# A helical minibinder against a BclA C-terminal domain

A leucine on one of the target's strands lay within reach of both helices of the starting binder, amid a largely hydrophobic patch of strands and loops. The target was a BclA C-terminal domain-containing protein from Oscillospiraceae, possibly just one domain of it, and its partner was a minibinder of 68 residues.

Here is the target: MALGGSPIPLPNAQVLSPDITANTGNTVFTVATAGTYQISYHVNTTVALLMGTRLVINGVNSIPSTINPVVSTSNFENQIKVTLPANSTITLQLFTTIAGTAILVSGGAGASLTIIRLS

And here is the starting binder: SRARYLYLLRLWRRARRFVRRYARKLRRMKRRGEGSKKEIEKMEKFLSMMRKTLRKLYREVEKAKAAQ

Backbone model:
């Protein structure tokens, strides 16, 4: 499977606080409260070719969260701090700039997203 | 630009090397009877997807060469 700019559905086992809601597919997370947030992600693939990862925040690609596509890797991890207005949206995305392919690890959390309000 | 052409060419060469290694690993596993049937099928499908990816990347290399 090779997809450019595709949201990653997060596992259903995530615990959501009242301040954070998710859409049906667990691809878009909304934080109700304005604040400064620490957002961390991990994506584990069986194999990936020419794929990168990033956060899309309020519809805009987050440059500091971005791991640009490289030839191959099986583990993507990054963390950012960002100040967000109320009702901001956050999506974790696998993407490619040219062409790419990846297979997420099955039988466990292939991806995780952690959103913590710091202030 | 010339910088884009050289970048894409280098990326393609490295990606091709990775895909060739993957294909050799798969061939060795099949010869030795290693891995389950499902594992081999997943690897074959992924190899097919990677070869398609290489062709797309090479077309971009050609475009960049022509535009430099």
């Amino acid at each position: 499977m090779a997809l450019g700019g595709s949201p990653i559905p997060l596992p259903n086992a995530q615990v959501l606080s009242p301040d954070i809601t998710a859409n049906t597919g667990n691809t878009v997370f909304t934080v109700a409260t304005a604040g400064t947030y620490q957002i961390s992600y991990h994506v584990n693939t069986t194999v990936a070719l020419l794929m990168g990862t990033r956060l899309v925040i309020n519809g805009v690609n987050s440059i500091p969260s971005t791991i640009n596509p490289v030839v191959s890797t099986s583990n993507f991890e990054n963390q950012i701090k960002v100040t967000l207005p109320a009702n901001s949206t956050i999506t974790l995305q696998l993407f490619t700039t040219i062409a790419g392919t990846a297979i997420l690890v099955s039988g466990g959390a292939g991806a995780s997203l952690t959103i913590i309000r710091l202030s | 630009s010339r910088a884009r052409y050289l970048y894409l060419l280098r990326l393609w060469r490295r990606a091709r090397r990775f895909v060739r290694r993957y294909a050799r690993k798969l061939r060795r596993m099949k010869r030795r009877g290693e891995g389950s049937k499902k594992e081999i099928e997943k690897m074959e499908k992924f190899l097919s997807m990677m070869r398609k990816t290489l062709r797309k990347l090479y077309r971009e290399v050609e475009k960049a060469k022509a535009a430099q």

Every structure and binding outcome here was computed, and none was checked by experiment. Each design was made by mutating the best binder so far, which I will call the template.

## The two helices around target Leu49

That leucine was the target's Leu49, and we begin with the binder face around it. The first design combined p.Leu8Trp, p.Phe46His and p.Thr53Asn. On helix 1, Leu8 had rested against target Ile98. On helix 2, Phe46 had covered target Val47, Thr101, Ala102 and Ile103, while Thr53 had met target Leu49, Ala99 and Gly100. Placed in the template, these mutations shifted predicted binding unfavorably. No reliable bound arrangement emerged, and I could not assign the loss to any one change.

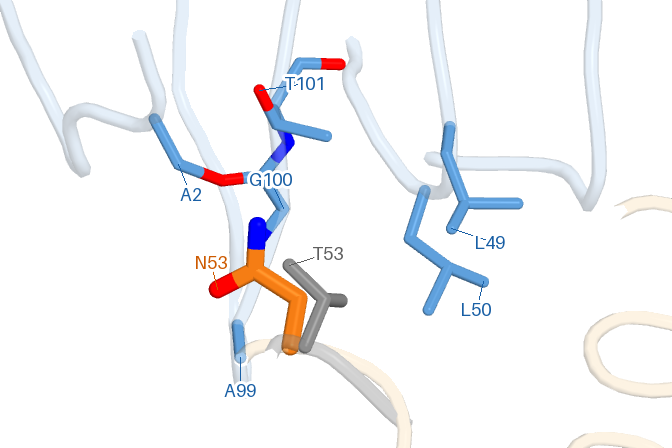
The p.Thr53Asn variant is laid onto the earlier pose near target Leu49, Ala99 and Gly100, with the old side chain gray, the new one orange and target residues blue. Throughout, dashed lines are the polar contacts of just the one model drawn; the description keeps to bonds found in a majority of the models.

The next design joined p.Leu11Phe and p.Phe18Ala with p.Phe46His. On helix 1, Leu11 had touched target Leu50, and Phe18 target Val47 and Ser72. This variant lost predicted affinity, and its position on the target was uncertain. Both designs so far had carried His46, but neither had tested it alone.

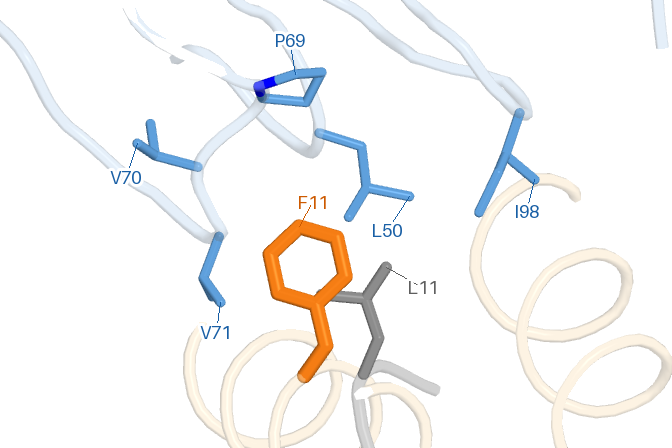
Here p.Leu11Phe appears near target Leu50, Val71 and Ile98.

Still on the starting binder came p.Arg14Val, p.Val19Gln and p.Glu60Met. On helix 1, Arg14 had leaned on target Val71 and Val19 had grazed target Leu49; on helix 2, Glu60 had met target Ile98. After these mutations, the binder was predicted to hold on more loosely than the template. Without a trustworthy pose, the contacts offered no explanation.

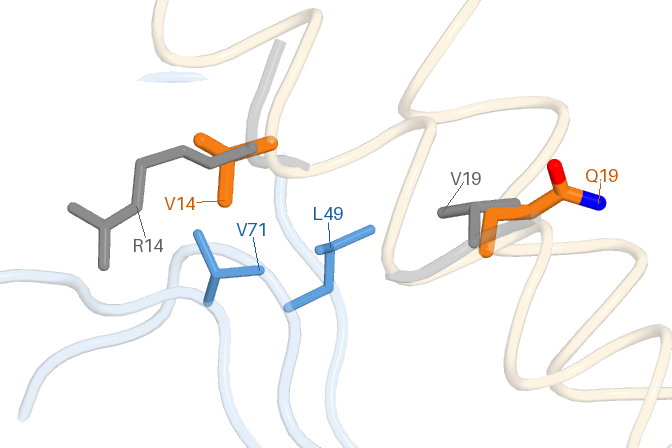
Mutations p.Arg14Val and p.Val19Gln are shown with target Leu49 and Val71.

## Helix 2 and the target's strands

Then p.Phe46Glu, by itself, put an acid in place of the ring that had covered target Val47, Thr101, Ala102 and Ile103. Predicted binding improved, and this design became the template.

Glu46 still lay against target Val47 and Ile103, and it formed a hydrogen bond to target Thr46. Glutamate probably suited the spot because its carbon stem could meet hydrophobic neighbors while its carboxylate reached a hydroxyl. Changes elsewhere may also have helped: binder Tyr22 took up contact with target Val47 as binder Phe18 lost it, and target Thr101 gained both a backbone hydrogen bond with binder Met49 and contact with binder Met50.

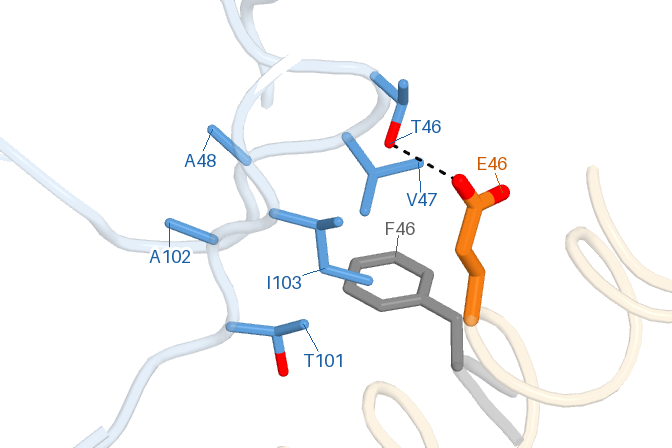
The view shows p.Phe46Glu beside target Thr46, Val47 and Ile103.

## Helix 1 and its hydrophobic partners

With p.Ala15Ile, a larger, branched side chain replaced a helix 1 methyl group that had only brushed target Leu49 and Val71. When assessed, the binder was predicted to underperform the template by a wide margin. It could not be placed reliably on the target, perhaps because isoleucine needed more room than this position offered.

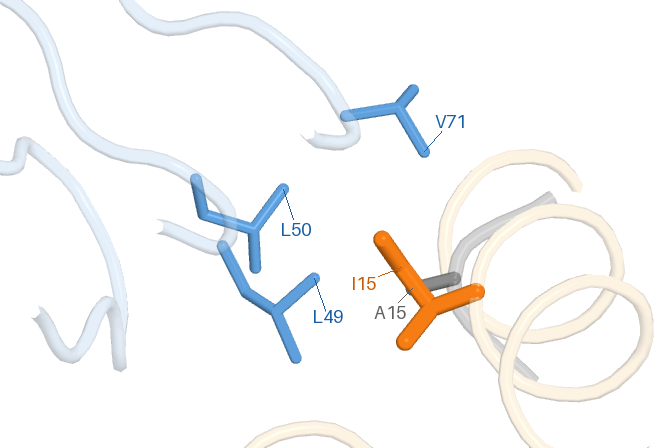
Here p.Ala15Ile is drawn with target Leu49, Leu50 and Val71.

Another design brought together p.Phe18Arg, p.Tyr22His and p.Met49Ala. In the template, Phe18 had contacted target Leu49 and Ser72, and Tyr22 target Val47. Over on helix 2, Met49 had lain against target Thr101 and Ile103. Introduced together, the mutations shifted predicted binding favorably, and all three were carried forward.

Arg18 kept the ring's partners, His22 only skimmed target Val47, and Ala49 retained the backbone hydrogen bond to target Thr101, although binder Met50 lost touch with that threonine. Arginine may have suited a spot between a leucine and a serine by offering a long stem and a polar tip, but no mutation could take the credit alone.

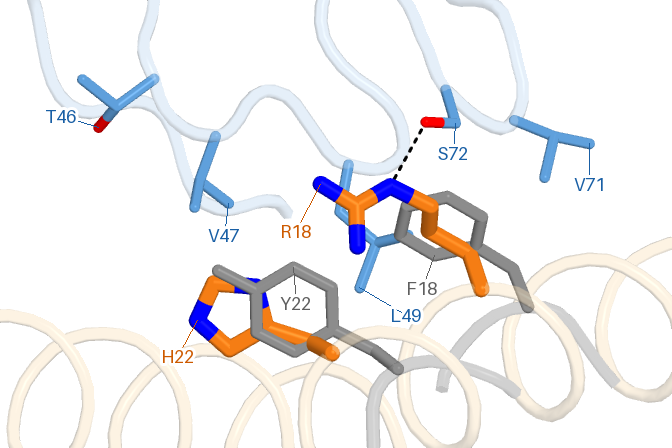
Mutations p.Phe18Arg and p.Tyr22His appear near target Val47, Leu49 and Ser72.

In this new template, binder Ala15 rested against target Leu49, and the next mutation was p.Ala15Val. The variant gained predicted affinity and became the template in turn. Val15 reached target Leu50, while binder Thr53 lost contact with target Leu49. Valine, one carbon smaller than isoleucine, plausibly filled a small hydrophobic space without crowding it, though the two had been tried on different templates.

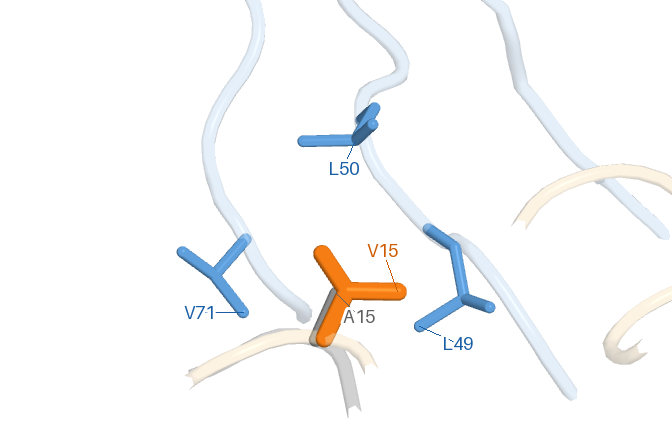
Target Leu49, Leu50 and Val71 are shown around p.Ala15Val.

Near the start of helix 1, p.Leu8Tyr replaced a leucine that by now scarcely reached target Ile98. After this mutation, the modelled binder held on more loosely than the template. Tyr8 did settle against that isoleucine, so the contacts did not explain the loss. A fuller contact was no guarantee of a better design.

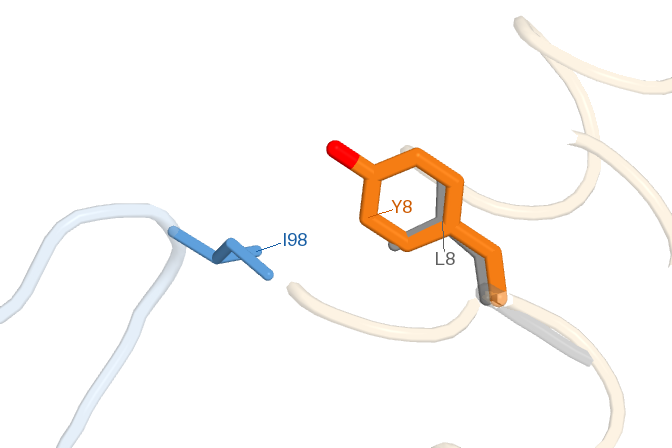
Here p.Leu8Tyr is seen beside target Ile98.

## Helix 2 and the helix 1 contact with target Val71

Along helix 2, one design combined p.Glu46Met, p.Met50Tyr and p.Leu57Tyr. Glu46 had bonded to target Thr46 and touched target Val47 and Ile103. Met50 had covered target Val47 and Leu49, and Leu57 had grazed target Leu50, Ile98 and Ala99. Predicted binding worsened sharply, and no dependable pose remained. Removing the carboxylate or introducing bulky rings could each have been responsible.

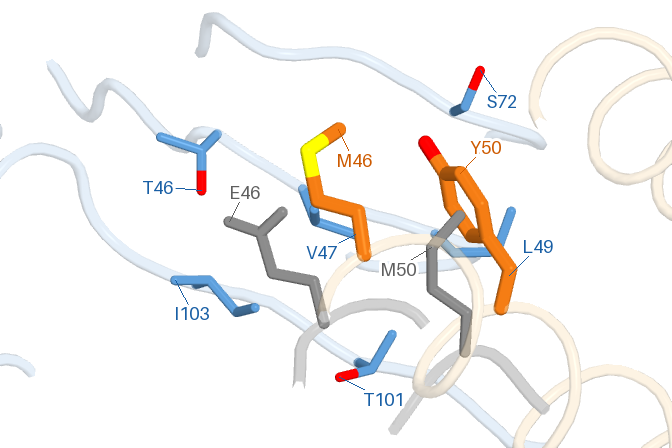
Mutations p.Met50Tyr and p.Glu46Met are drawn with target Thr46, Val47, Leu49 and Ile103.

Back on helix 1, p.Arg14Lys exchanged one positive residue for another where arginine had leaned on target Val71. On assessment, the binder was predicted to perform like the template, which stayed unchanged. Lys14 met the same valine, suggesting that arginine's particular head group was dispensable.

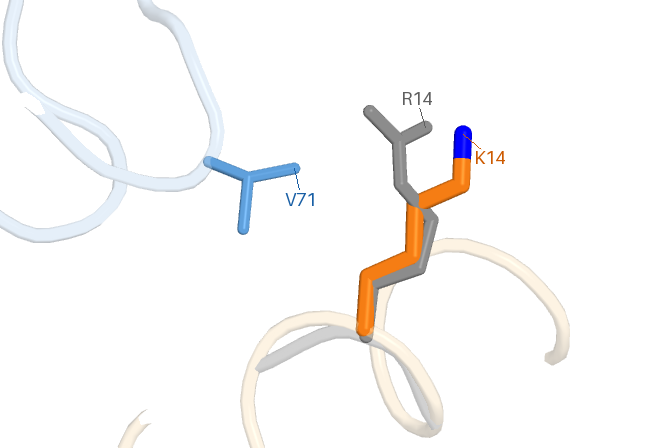
The view shows p.Arg14Lys next to target Val71.

Next, p.Glu46Asp shortened the acid that had bonded to target Thr46 and lain against target Val47 and Ile103. Placed in the template, it moved predicted binding in an unfavorable direction. Asp46 kept all those contacts, and binder Lys42 even added a hydrogen bond to target Thr46. However, binder Ala49 and Thr53 both lost their hydrogen bonds to target Thr101. My inference was that the shorter side chain drew helix 2 toward one threonine at the expense of the other.

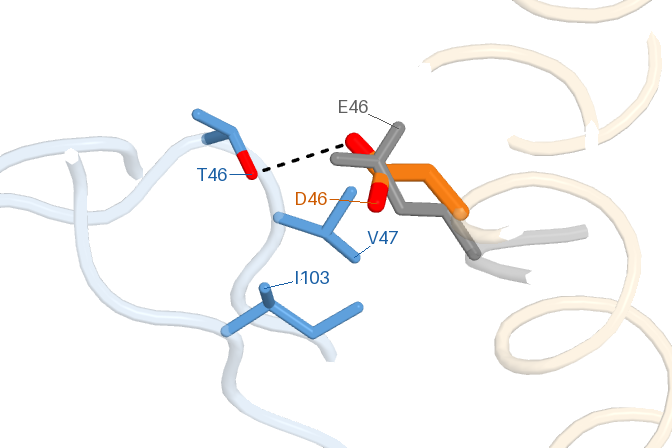
Here p.Glu46Asp appears with target Thr46, Val47 and Ile103.

## The loop at target Val71

With p.Arg14Met, an uncharged, flexible chain replaced the arginine lying against target Val71. The variant kept its predicted affinity but did not displace the template. Met14 preserved the contact, so positive charge appeared unnecessary here.

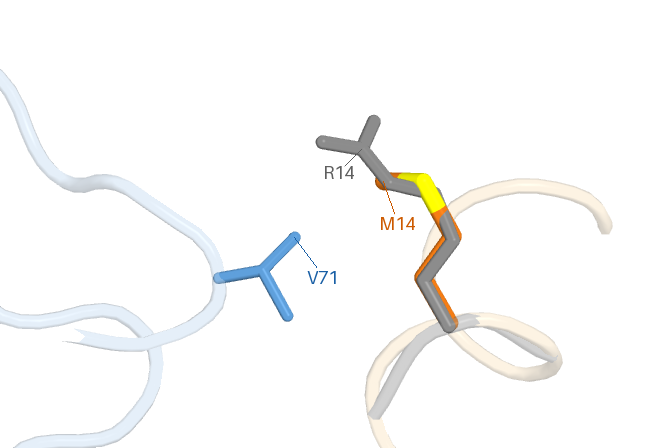
Target Val71 is drawn beside p.Arg14Met.

Then p.Arg14Asp shortened that same binder side chain and reversed its charge. Afterward, the binder was expected to hold on about as tightly as the template, which retained arginine. Asp14 still touched target Val71, and binder Thr53 regained contact with target Leu49. Length apparently mattered as little as charge.

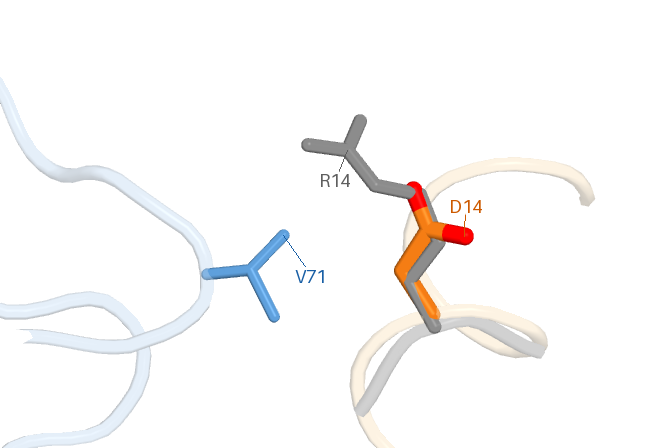
This close-up shows p.Arg14Asp with target Val71.

An aromatic ring took over arginine's place by target Val71 in p.Arg14Phe. Computed binding worsened. Phe14 met the valine too, so the contacts gave no reason, although a rigid ring may have been harder to accommodate.

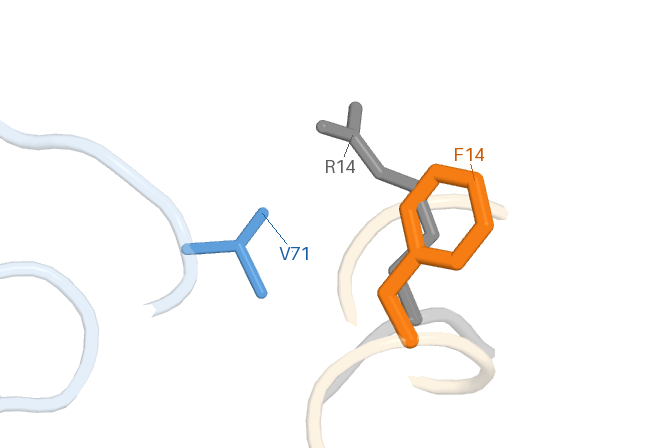
Here p.Arg14Phe is shown alongside target Val71.

## The middle of helix 1

The mutation p.Val15Leu enlarged the binder residue resting on target Leu50. When assessed, this design fell far below the template in predicted binding. Leu15 contacted target Leu49 instead, and binder Arg18 lost its hold on that residue. On helix 2, Ala49 lost its backbone bond to target Thr101, Thr53 traded target Ala99 for target Leu49, and Lys42 came against target Thr46. Together with the isoleucine result, this suggested that position 15 had room for valine, while larger side chains disturbed the seating of the whole binder.

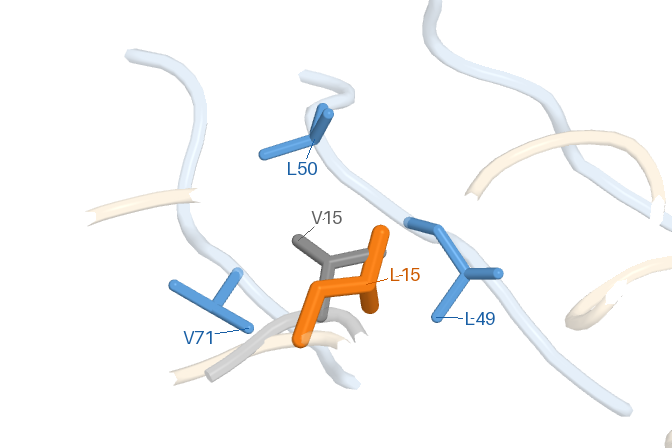
The view shows p.Val15Leu among target Leu49, Leu50 and Val71.

One helical turn along, p.Val19Met lengthened a side chain that had only brushed target Leu49. In the template, it shifted predicted binding very unfavorably. Met19 found no lasting partner on the target, and binder Ala49 and Thr53 lost their hydrogen bonds to target Thr101. The effect was probably indirect, perhaps through altered packing between the helices.

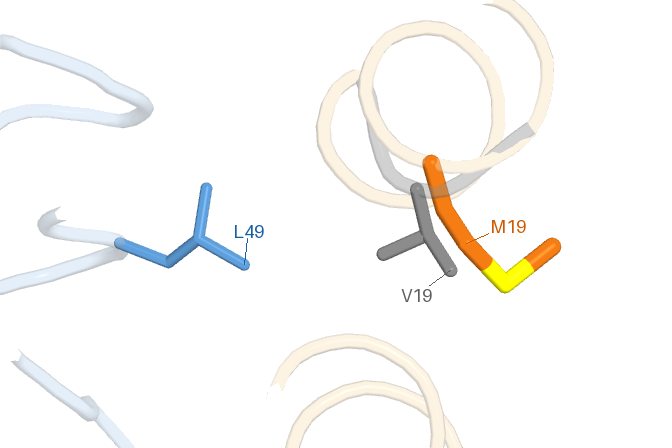
Here p.Val19Met is drawn with target Leu49.

With p.Arg18Gln, a neutral amide replaced the arginine that had contacted target Leu49 and Ser72 and hydrogen-bonded to the serine. This variant kept its modelled affinity, and the template stood. Gln18 touched both residues without the hydrogen bond, which suggested that the bond contributed little.

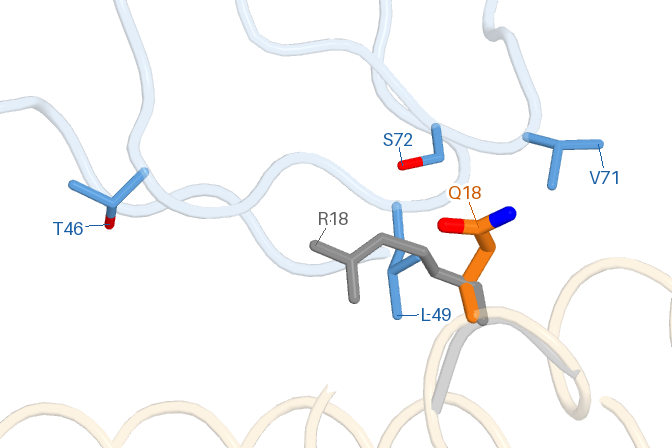
Target Leu49, Val71 and Ser72 appear around p.Arg18Gln.

The mutation p.Arg14Ile put a side chain branched close to the backbone where arginine had met target Val71. After it, the predicted grip was looser than the template's. Ile14 kept the contact, leaving the loss unexplained, though such branching generally suits helices less well.

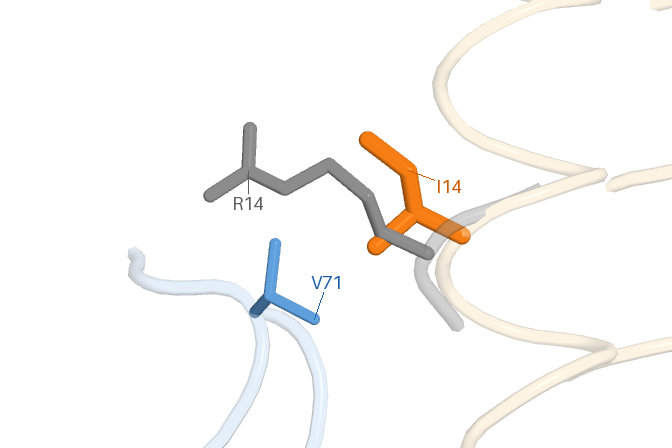
This view places p.Arg14Ile beside target Val71.

Its isomer came with p.Arg14Leu, again replacing the arginine against target Val71. Predicted binding held, and the template was unchanged. Leu14 also met the valine. Position 14 thus seemed sensitive to shape: lysine, methionine, aspartate and leucine were tolerated, whereas a ring or a branch next to the backbone was disfavored. The earlier valine fitted that reading, although it had come with other mutations.

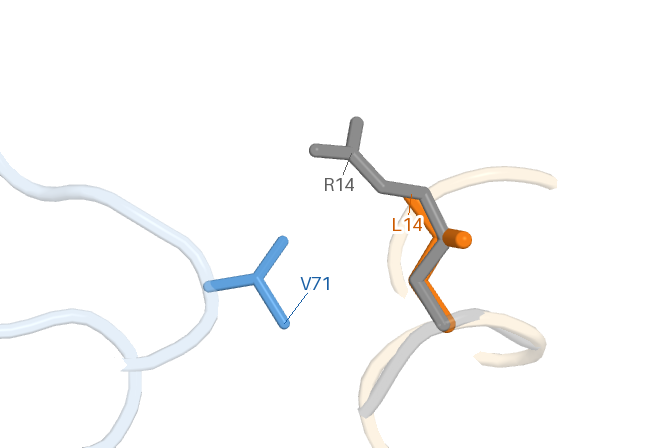
Here p.Arg14Leu appears next to target Val71.

## The interface as a whole

The best design overall carried p.Ala15Val, p.Phe18Arg, p.Tyr22His, p.Phe46Glu and p.Met49Ala. Its predicted binding was far better than the starting binder's, and its interface was modelled with confidence.

Here is its sequence: SRARYLYLLRLWRRVRRRVRRHARKLRRMKRRGEGSKKEIEKMEKELSAMRKTLRKLYREVEKAKAAQ

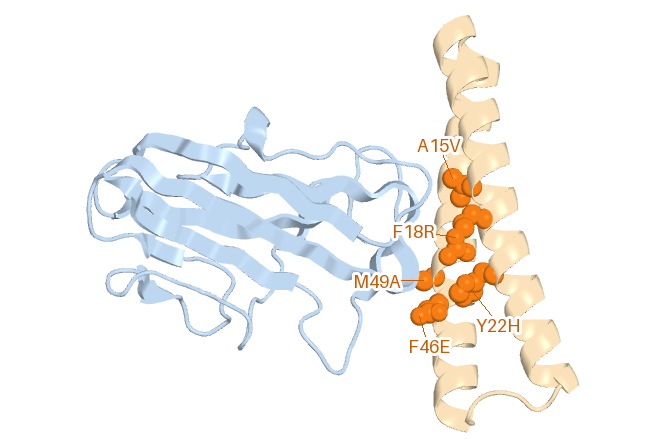
The whole final complex is shown with the target pale blue, the binder pale orange and the side chains that differ from the start as orange spheres.

So what did this target want? On helix 2, the predictions favored glutamate at position 46, bonding to target Thr46 while lying against target Val47 and Ile103. They also favored keeping the hydrogen bonds from binder Ala49 and Thr53 to target Thr101, since several weaker designs lost one or both. Binder Met50 covered target Val47 and Leu49, while binder Lys56 and Glu60 met target Ala99 and Ile98, respectively, though none of these was varied alone.

On helix 1, the predictions favored a small hydrophobic residue, valine, at position 15, joining binder Leu11 against target Leu50. Position 18 accepted arginine or glutamine against target Leu49 and Ser72, and position 14 accepted either charge or none against target Val71.

The binder substitutions to avoid were leucine or isoleucine at 15 and methionine at 19 above all, followed by aspartate at 46, tyrosine at 8, and phenylalanine or isoleucine at 14. Hydrophobic as this site was, the predictions favored closely fitted side chains and hydrogen bonds to its threonines over sheer bulk.